How does a nanobody hold on to a surface that mixes oily side chains, aromatic rings, acids and exposed backbone? That is the problem posed by this site on a DUF1638 domain-containing protein from Desulfobacterales. Burying the nonpolar parts pays, but any polar group buried with them needs a partner to replace the water it loses.

The target sequence is: MSIRIIACGVFRDALRQIKPQRFHQNVAITYITPYLHNYPQRLEEEILHQIHLAKKAGDEILCVYGRCYPDLDDHLYEMGIPRVPGAHCYEILLGSRRFHVLIDEAAGTYFIEKDLILNFFEYCIQPLELYDPLIRESCFQHYTRLAYIRQPLDPDTVIPNVHDISQLLDLKPLVIDADYSELTANLLKLCTKEH

The starting nanobody is: QVQLVESGGGLVQPGGSLRLSCAASGFALSDYKMSWVRQAPGEGFEWVSSIDERGRIEDGDSAKGRFTTSRDDAKNTLYLQMSNLQPEDTGVYYCATQLNFFGQDLYPSWGQGTQVTVSS

Co-folded model of the target and the binder:
Amino acid sequence: MSIRIIACGVFRDALRQIKPQRFHQNVAITYITPYLHNYPQRLEEEILHQIHLAKKAGDEILCVYGRCYPDLDDHLYEMGIPRVPGAHCYEILLGSRRFHVLIDEAAGTYFIEKDLILNFFEYCIQPLELYDPLIRESCFQHYTRLAYIRQPLDPDTVIPNVHDISQLLDLKPLVIDADYSELTANLLKLCTKEH
Amino acid sequence: QVQLVESGGGLVQPGGSLRLSCAASGFALSDYKMSWVRQAPGEGFEWVSSIDERGRIEDGDSAKGRFTTSRDDAKNTLYLQMSNLQPEDTGVYYCATQLNFFGQDLYPSWGQGTQVTVSS
Repeated sequence: MSIRIIACGVFRDALRQIKPQRFHQNVAITYITPYLHNYPQRLEEEILHQIHLAKKAGDEILCVYGRCYPDLDDHLYEMGIPRVPGAHCYEILLGSRRFHVLIDEAAGTYFIEKDLILNFFEYCIQPLELYDPLIRESCFQHYTRLAYIRQPLDPDTVIPNVHDISQLLDLKPLVIDADYSELTANLLKLCTKEH
Repeated sequence: QVQLVESGGGLVQPGGSLRLSCAASGFALSDYKMSWVRQAPGEGFEWVSSIDERGRIEDGDSAKGRFTTSRDDAKNTLYLQMSNLQPEDTGVYYCATQLNFFGQDLYPSWGQGTQVTVSS
């Protein structure tokens, strides 16, 4: 029996380090570009397409995604497909306990990680027109700090980009080191669950 | 132009009720996810509740069981019915368009806000 993990591309480094293939003999991972987070209809179509392909291959399926389009949980429930716990991808990446501690400290915490940081112009500035200061202020006025989720293999060359975004958004920067222990435990549970 | 105007705030005693309105012009509310967000004096913004394009409602912890969000498409107006108000509910209440971007909320458009004061 084969397991297909359908995951957001933000988890690429995490899943390469966790290596869920060690939890089950036949595990394969399909990544979908993080860029599609900005296009919920296209993301829905791509996730459903990858589910369809995996079902045709006879694979058991699990998802490493937050609730990235409105009907995601309903669709997965209807198809009997489990998803790792977490309301959005950065909660899953950081771990729910630490995520909620940070939110309890400051509800206005805006999370970023390497992929978003390195693609911030294409993913955020350009489509949201954030070079217009009125739009930028409106979009981000409820945030008070910028939290960089630093993954173990992130190069130090990411830090200058974090500072650029911090200055653009006028948000005080903070570095939070990722710990994959919750994600690892959740994946182990789902990959070894008896049916 | 896109415009959001809140009304219905005021002074109430603890346990009281208020109904807030948010009149929209320049766009149809039913085309967007809409949120109520509040700001207590000297505090940051707190998300209160949202209603999406399909009419599905999400409530924050502070609203659960006490506040009801609704939308009247014919009047292009968003409502927040608040009951059992307490002093900690004091603040400026805003309606805003809501956009989810990389799993995190942005609010491209905001109203001017309406003051709610709950005084014992």

Numbering runs sequentially along each chain, not by an antibody scheme. All structures and binding effects here, however believable, are computed rather than measured.

At the start, the binder's CDR3 loop makes most of the contacts, running from the target's helical P34, N38 and Y123, past its strand at Y110 and F111, to its S138–Y143 stretch. The binder's framework F45 and W110 also meet that stretch, while R54 and R56 in CDR2 form salt bridges with the target's D71. Each step swaps binder residues in the working design, the best so far, and is compared with it.

What does D105→K + Y107→N do in CDR3?

It comes out far behind in the prediction. Originally, the backbone of D105 hydrogen-bonds to the target's H142 and Y143, while Y107 bonds through its backbone to target S138 and rests against H142. The variant has no reliable placement, and this step cannot separate the charge reversal from the loss of the ring.

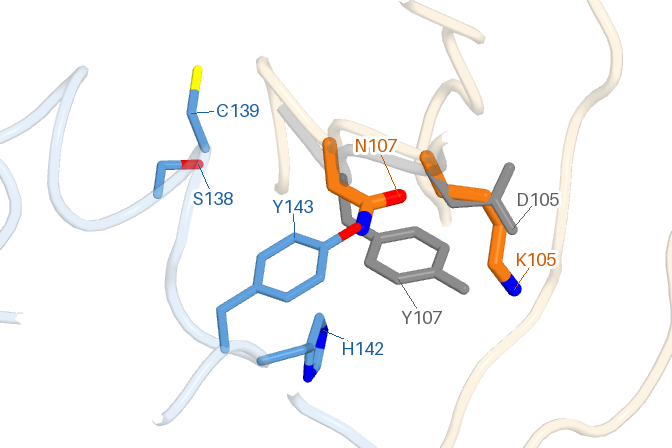
D105→K + Y107→N near target S138, C139, H142 and Y143, with old side chains gray, new ones orange and target residues blue. Here and below, any dashes link polar atoms that lie close in one sampled model; only those that persist from model to model count as bonds in the text.

How does Q104→Y, in the middle of CDR3, fare?

The prediction puts it far behind. The glutamine lies against the target's H88, Y90, Y110 and F111 and hydrogen-bonds to the backbone of F111. Tyrosine leaves the binding position uncertain, perhaps because a rigid ring cannot stand in for a slender amide reaching a backbone partner.

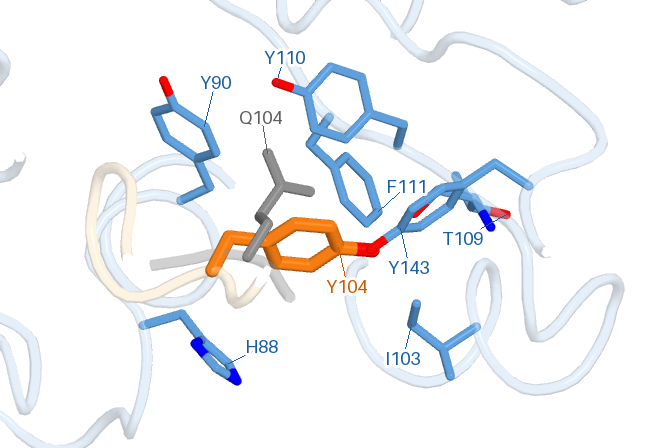
Q104→Y among target H88, Y90, Y110, F111 and Y143.

What comes of F102→Y + L106→I, both in CDR3?

This pair comes out ahead in the prediction and enters the working design. F102 touched the target's P34, H37, L116 and Y123. Tyrosine trades Y123 for Y90 and adds a hydrogen bond to target D115, an acid well suited to its hydroxyl. Where L106 met only target F140, isoleucine also reaches L128 and C139. Either the polar bond or the fuller nonpolar fit could account for the gain.

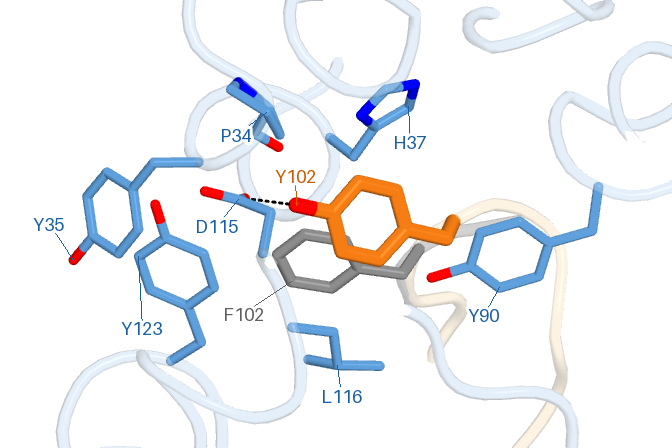
F102→Y beside target P34, H37, Y90, D115, L116 and Y123.

And F101→L + Y107→N in the same loop?

The variant falls far behind in the prediction, with no dependable docking. F101 had nestled against the target's N38, Y123 and C124, and Y107 against its H142. Two rings go at once, so leucine cannot be judged separately.

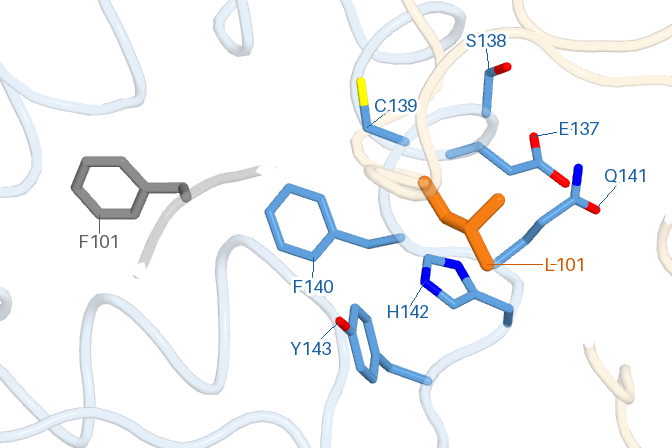
F101→L, with the variant laid onto the earlier design's pose and target residues E137 through Y143 drawn.

What happens with G103→L in CDR3?

It lands far behind in the prediction. Glycine only grazes the target's H88, and leucine finds no lasting contact. The binder shifts, and its Y107 loses the backbone hydrogen bond to target S138. The loop may depend on glycine's small size or its unusual backbone freedom.

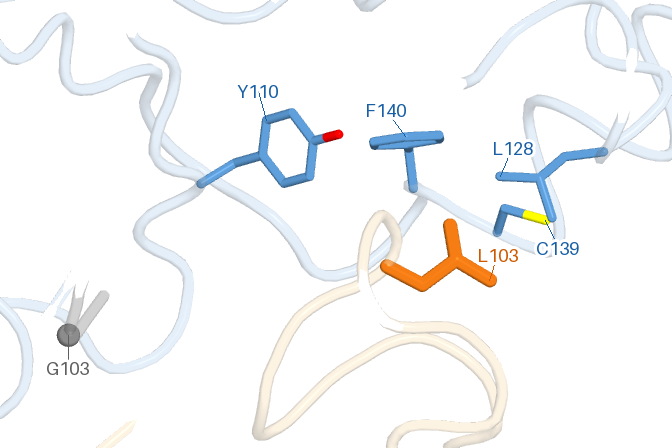
G103→L, with the old binder laid onto the new pose, near target Y110, L128, C139 and F140.

Over in CDR2, what is the effect of R54→S?

The prediction comes out about level, and the working design keeps arginine. Serine gives up the salt bridge to the target's D71 without a steady replacement, and binder Y102 loses touch with target Y90. That bridge seems to add little, possibly because binder R56 pairs with the same acid.

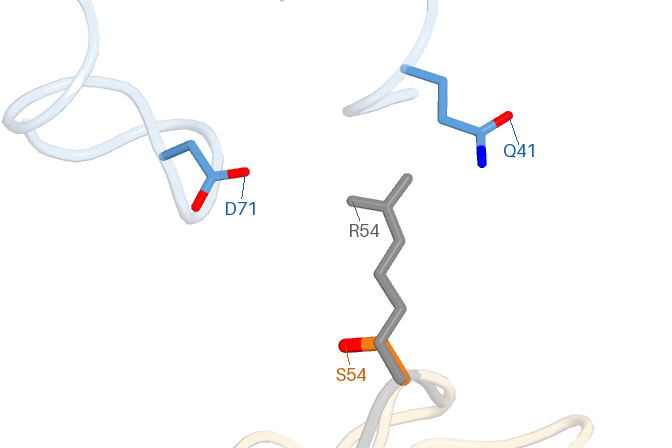
R54→S beside target Q41 and D71.

How does Y107→N do by itself?

Alone, it comes out far behind in the prediction, and the binder has no trustworthy position. Asparagine could in principle keep the backbone bond to target S138, but it offers no broad face to target H142. This swap could be enough to explain both earlier losses that included it, leaving D105→K and F101→L unjudged.

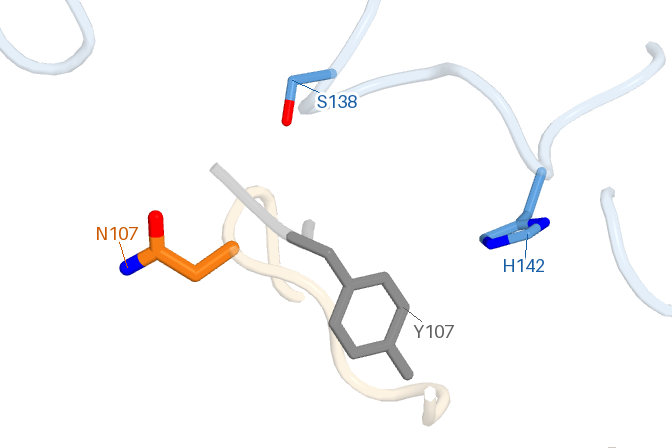
Y107→N beside target S138 and H142.

What about its CDR3 neighbor, with P108→N?

The predicted result is far behind the working design. Proline sits against the target's C139 and makes a backbone hydrogen bond to its S138, whereas the asparagine variant cannot be placed with confidence. Proline's ring restricts the backbone, which may hold this end of the loop in shape.

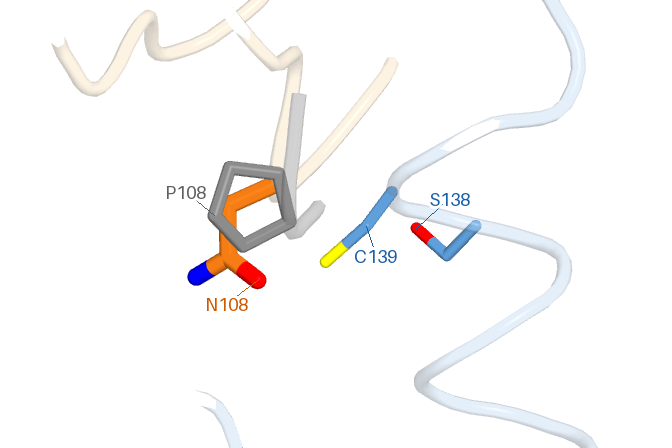
P108→N beside target S138 and C139.

Where does G103→A leave the design?

Far behind in the prediction. One added methyl group, at a position that hardly brushes the target's H88, is enough to make the docking uncertain. Contacts do not explain this, though it fits the idea that the loop needs glycine's shape.

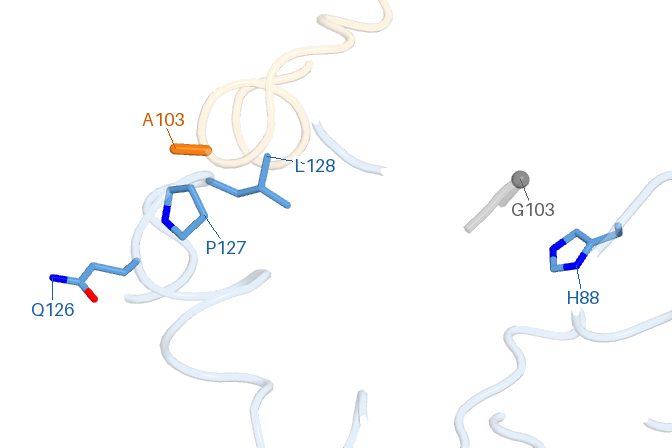
G103→A, with the variant laid onto the earlier design's pose, near target H88, Q126, P127 and L128.

How does the CDR3 pair F101→R + Q104→N turn out?

Together they trail far behind in the prediction, without a convincing placement. Arginine brings charge to where phenylalanine met the target's N38, Y123 and C124. Asparagine keeps the amide but is one carbon shorter, and may not reach the backbone of target F111. Either could be responsible.

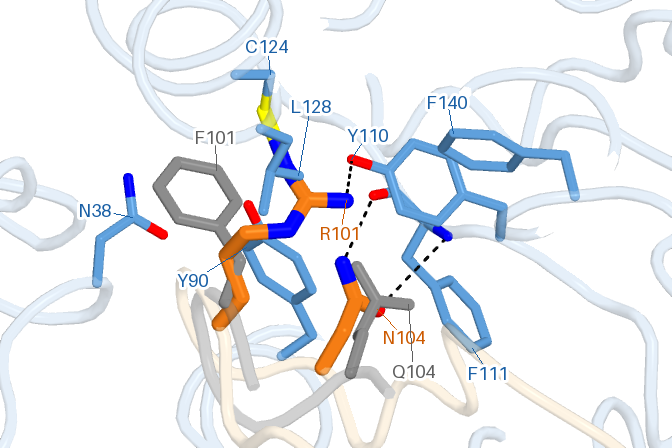
F101→R + Q104→N among target N38, Y90, Y110, F111, C124, L128 and F140.

What does Y107→F change?

The two come out roughly even in the prediction, so tyrosine stays. Phenylalanine preserves both the contact with target H142 and the backbone bond to target S138. Set beside the asparagine result, this suggests that the ring matters and its hydroxyl is dispensable.

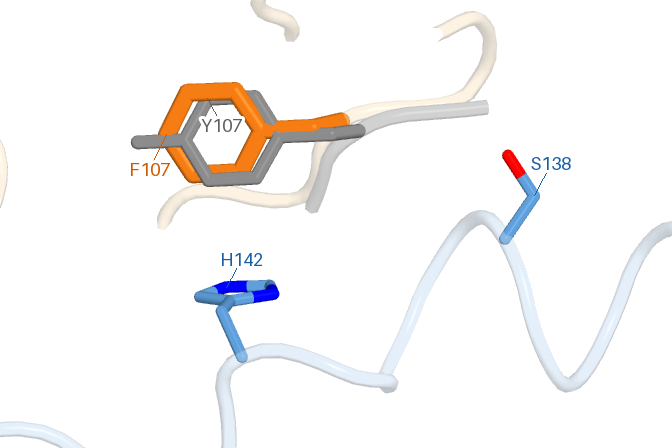
Y107→F beside target S138 and H142.

What follows from F101→S?

It is about even in the prediction and is not carried forward. Serine leaves the target's N38, Y123 and C124, and instead touches and hydrogen-bonds to target Y110. Binder N100 picks up target N38 and binder Y102 reaches target V10, while the R54 salt bridge is lost. The new contacts may offset the missing ring.

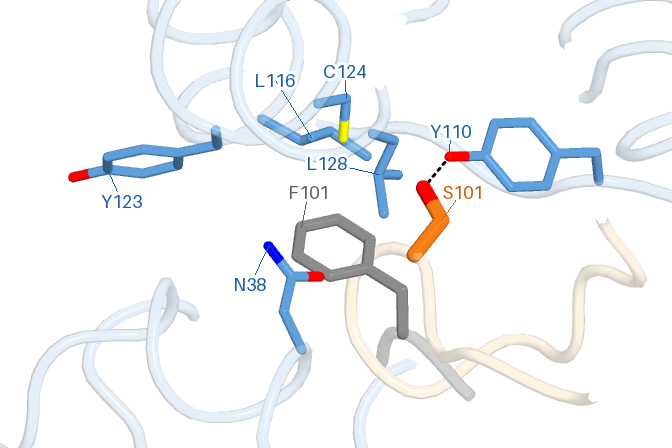
F101→S among target N38, Y110, L116, Y123, C124 and L128.

How does G103→S + I106→V compare?

This CDR3 pair comes out behind in the prediction. Serine gains a backbone hydrogen bond to the target's H88, and valine keeps isoleucine's partners, target L128, C139 and F140. The contacts alone do not explain the loss. Valine may fill the space less well, or replacing glycine may strain the loop.

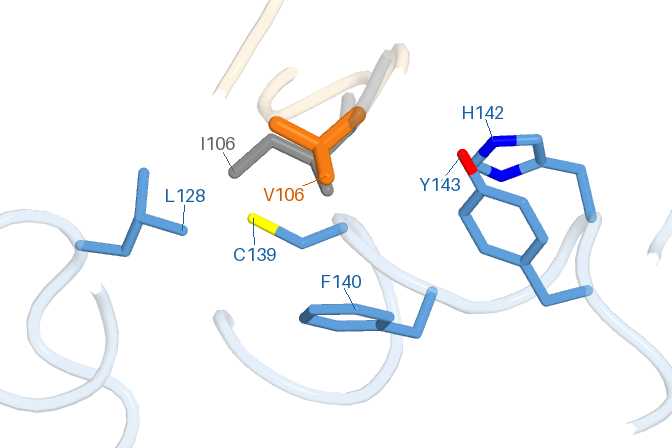
I106→V near target L128, C139, F140, H142 and Y143.

And if the swap is F101→P?

The prediction leaves it far behind. In place of phenylalanine's close fit, proline only skims the target's N38 and Y110, and the binder moves. Its W110 gains target H142, but its F45 loses target Q141 and its R54 loses the salt bridge. Proline has neither a large flat face nor serine's hydroxyl, and it may also distort the backbone.

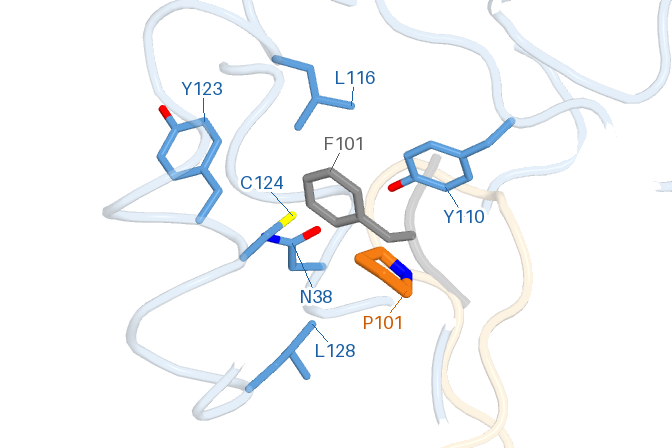
F101→P among target N38, Y110, L116, Y123, C124 and L128.

What is the outcome of F101→W?

Tryptophan comes out ahead in the prediction and joins the working design. Phenylalanine lay against the target's N38, Y123 and C124. The larger ring keeps N38, extends to target P127 and L128, and hydrogen-bonds to the backbone of Y123. Pairing a wide nonpolar face with a ring NH probably suits this patch, which offers both oily surface and a backbone partner.

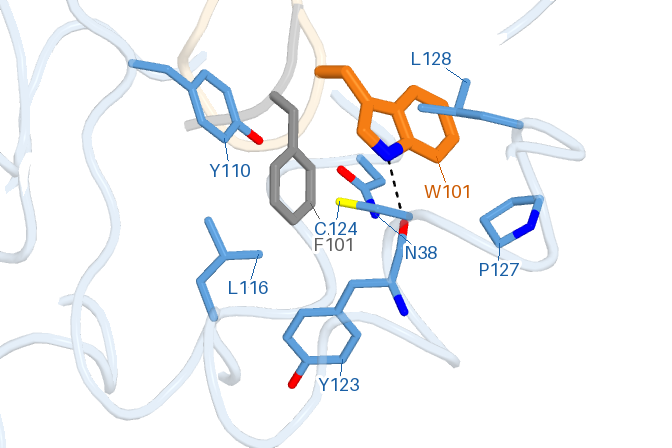
F101→W among target N38, Y110, L116, Y123, C124, P127 and L128.

What does W101→I + Q104→K bring?

It ends up far behind in the prediction, with no settled position. Isoleucine cannot make tryptophan's bond to target Y123, and lysine puts a charge where a neutral amide lay among target Y90, Y110 and F111. Their separate effects are unknown.

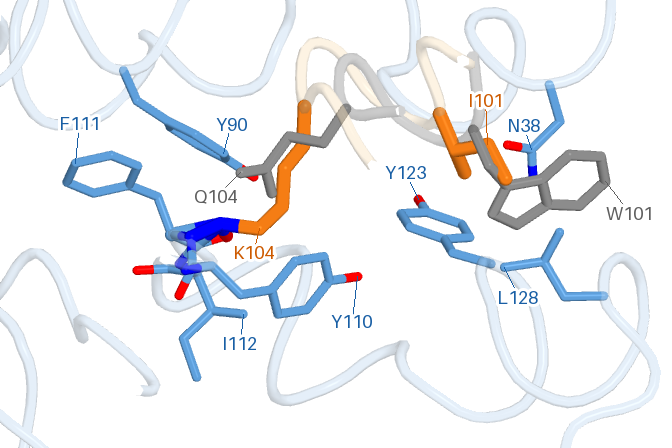
W101→I + Q104→K among target N38, Y90, Y110, F111, I112, Y123 and L128.

How do things go with W101→Y + Y107→M?

The pair comes out far behind in the prediction. Y101 touches the target's N38, Y123, C124, P127 and L128 but lacks tryptophan's hydrogen bond. M107 still meets target H142 and adds a backbone-to-backbone bond with target C139. Such contacts hardly explain so large a drop, though losing that bond at 101 or the ring at 107 may contribute.

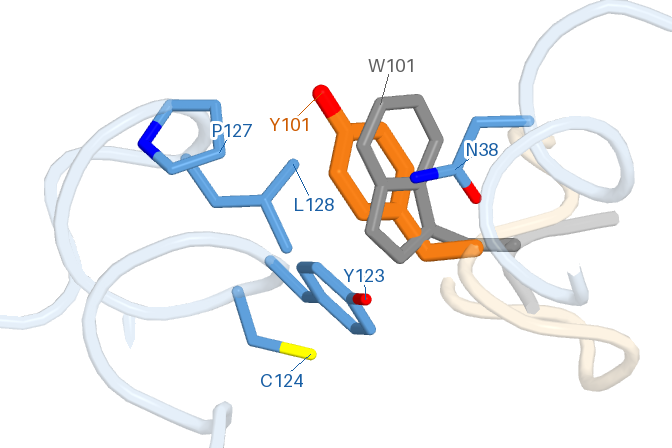
W101→Y beside target N38, Y123, C124, P127 and L128.

What becomes of the design with Q104→I?

It drops far behind in the prediction, and its placement becomes doubtful. Isoleucine might seem to suit the rings of target Y90, Y110 and F111, but its side chain cannot hydrogen-bond to the F111 backbone. As with tyrosine, hydrophobic bulk appears to be no substitute for glutamine's amide.

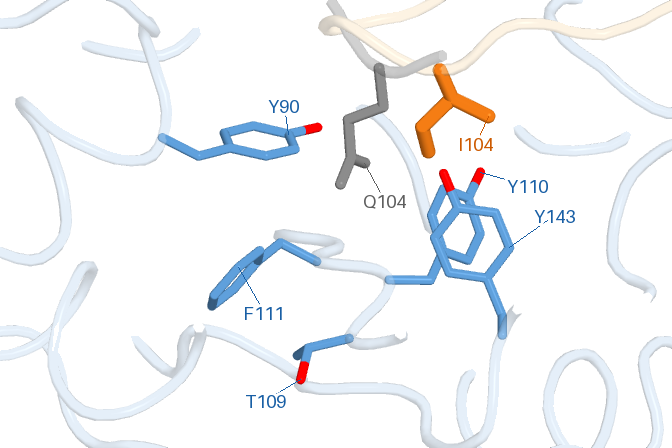
Q104→I among target Y90, T109, Y110, F111 and Y143.

The best design overall carries F101→W + F102→Y + L106→I. It comes out far ahead of the start in the prediction, with a confidently modelled interface.

Its sequence is: QVQLVESGGGLVQPGGSLRLSCAASGFALSDYKMSWVRQAPGEGFEWVSSIDERGRIEDGDSAKGRFTTSRDDAKNTLYLQMSNLQPEDTGVYYCATQLNWYGQDIYPSWGQGTQVTVSS

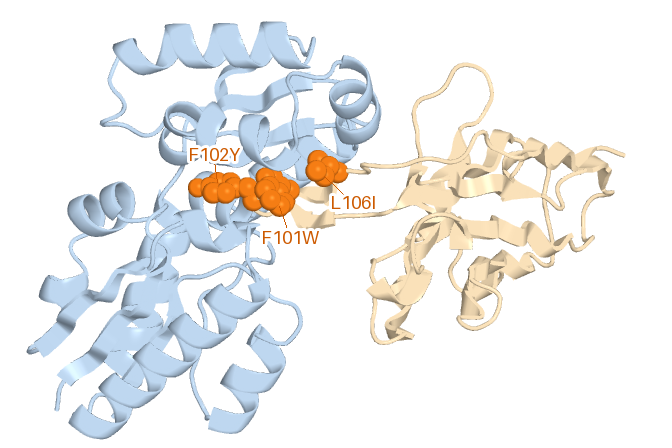
The whole final complex, with the target pale blue, the binder pale orange and side chains that differ from the start as orange spheres.

So what does this target want from a binder?

The predictions favor a CDR3 that combines nonpolar fit with well-placed hydrogen bonds. At binder position 101, tryptophan does best, covering target P127 and L128 while bonding to the Y123 backbone. Tyrosine at 102, bonded to target D115, and isoleucine at 106, against target L128, C139 and F140, are favored as a pair. Position 104 appears to need glutamine to reach the target's F111 backbone, and 107 an aromatic ring against its H142. G103 and P108 are best kept, probably for loop shape, while the R54 salt bridge looks optional.

The predictions argue against proline at 101, any of the tested side chains at 103, tyrosine or isoleucine at 104, and asparagine at 107 or 108.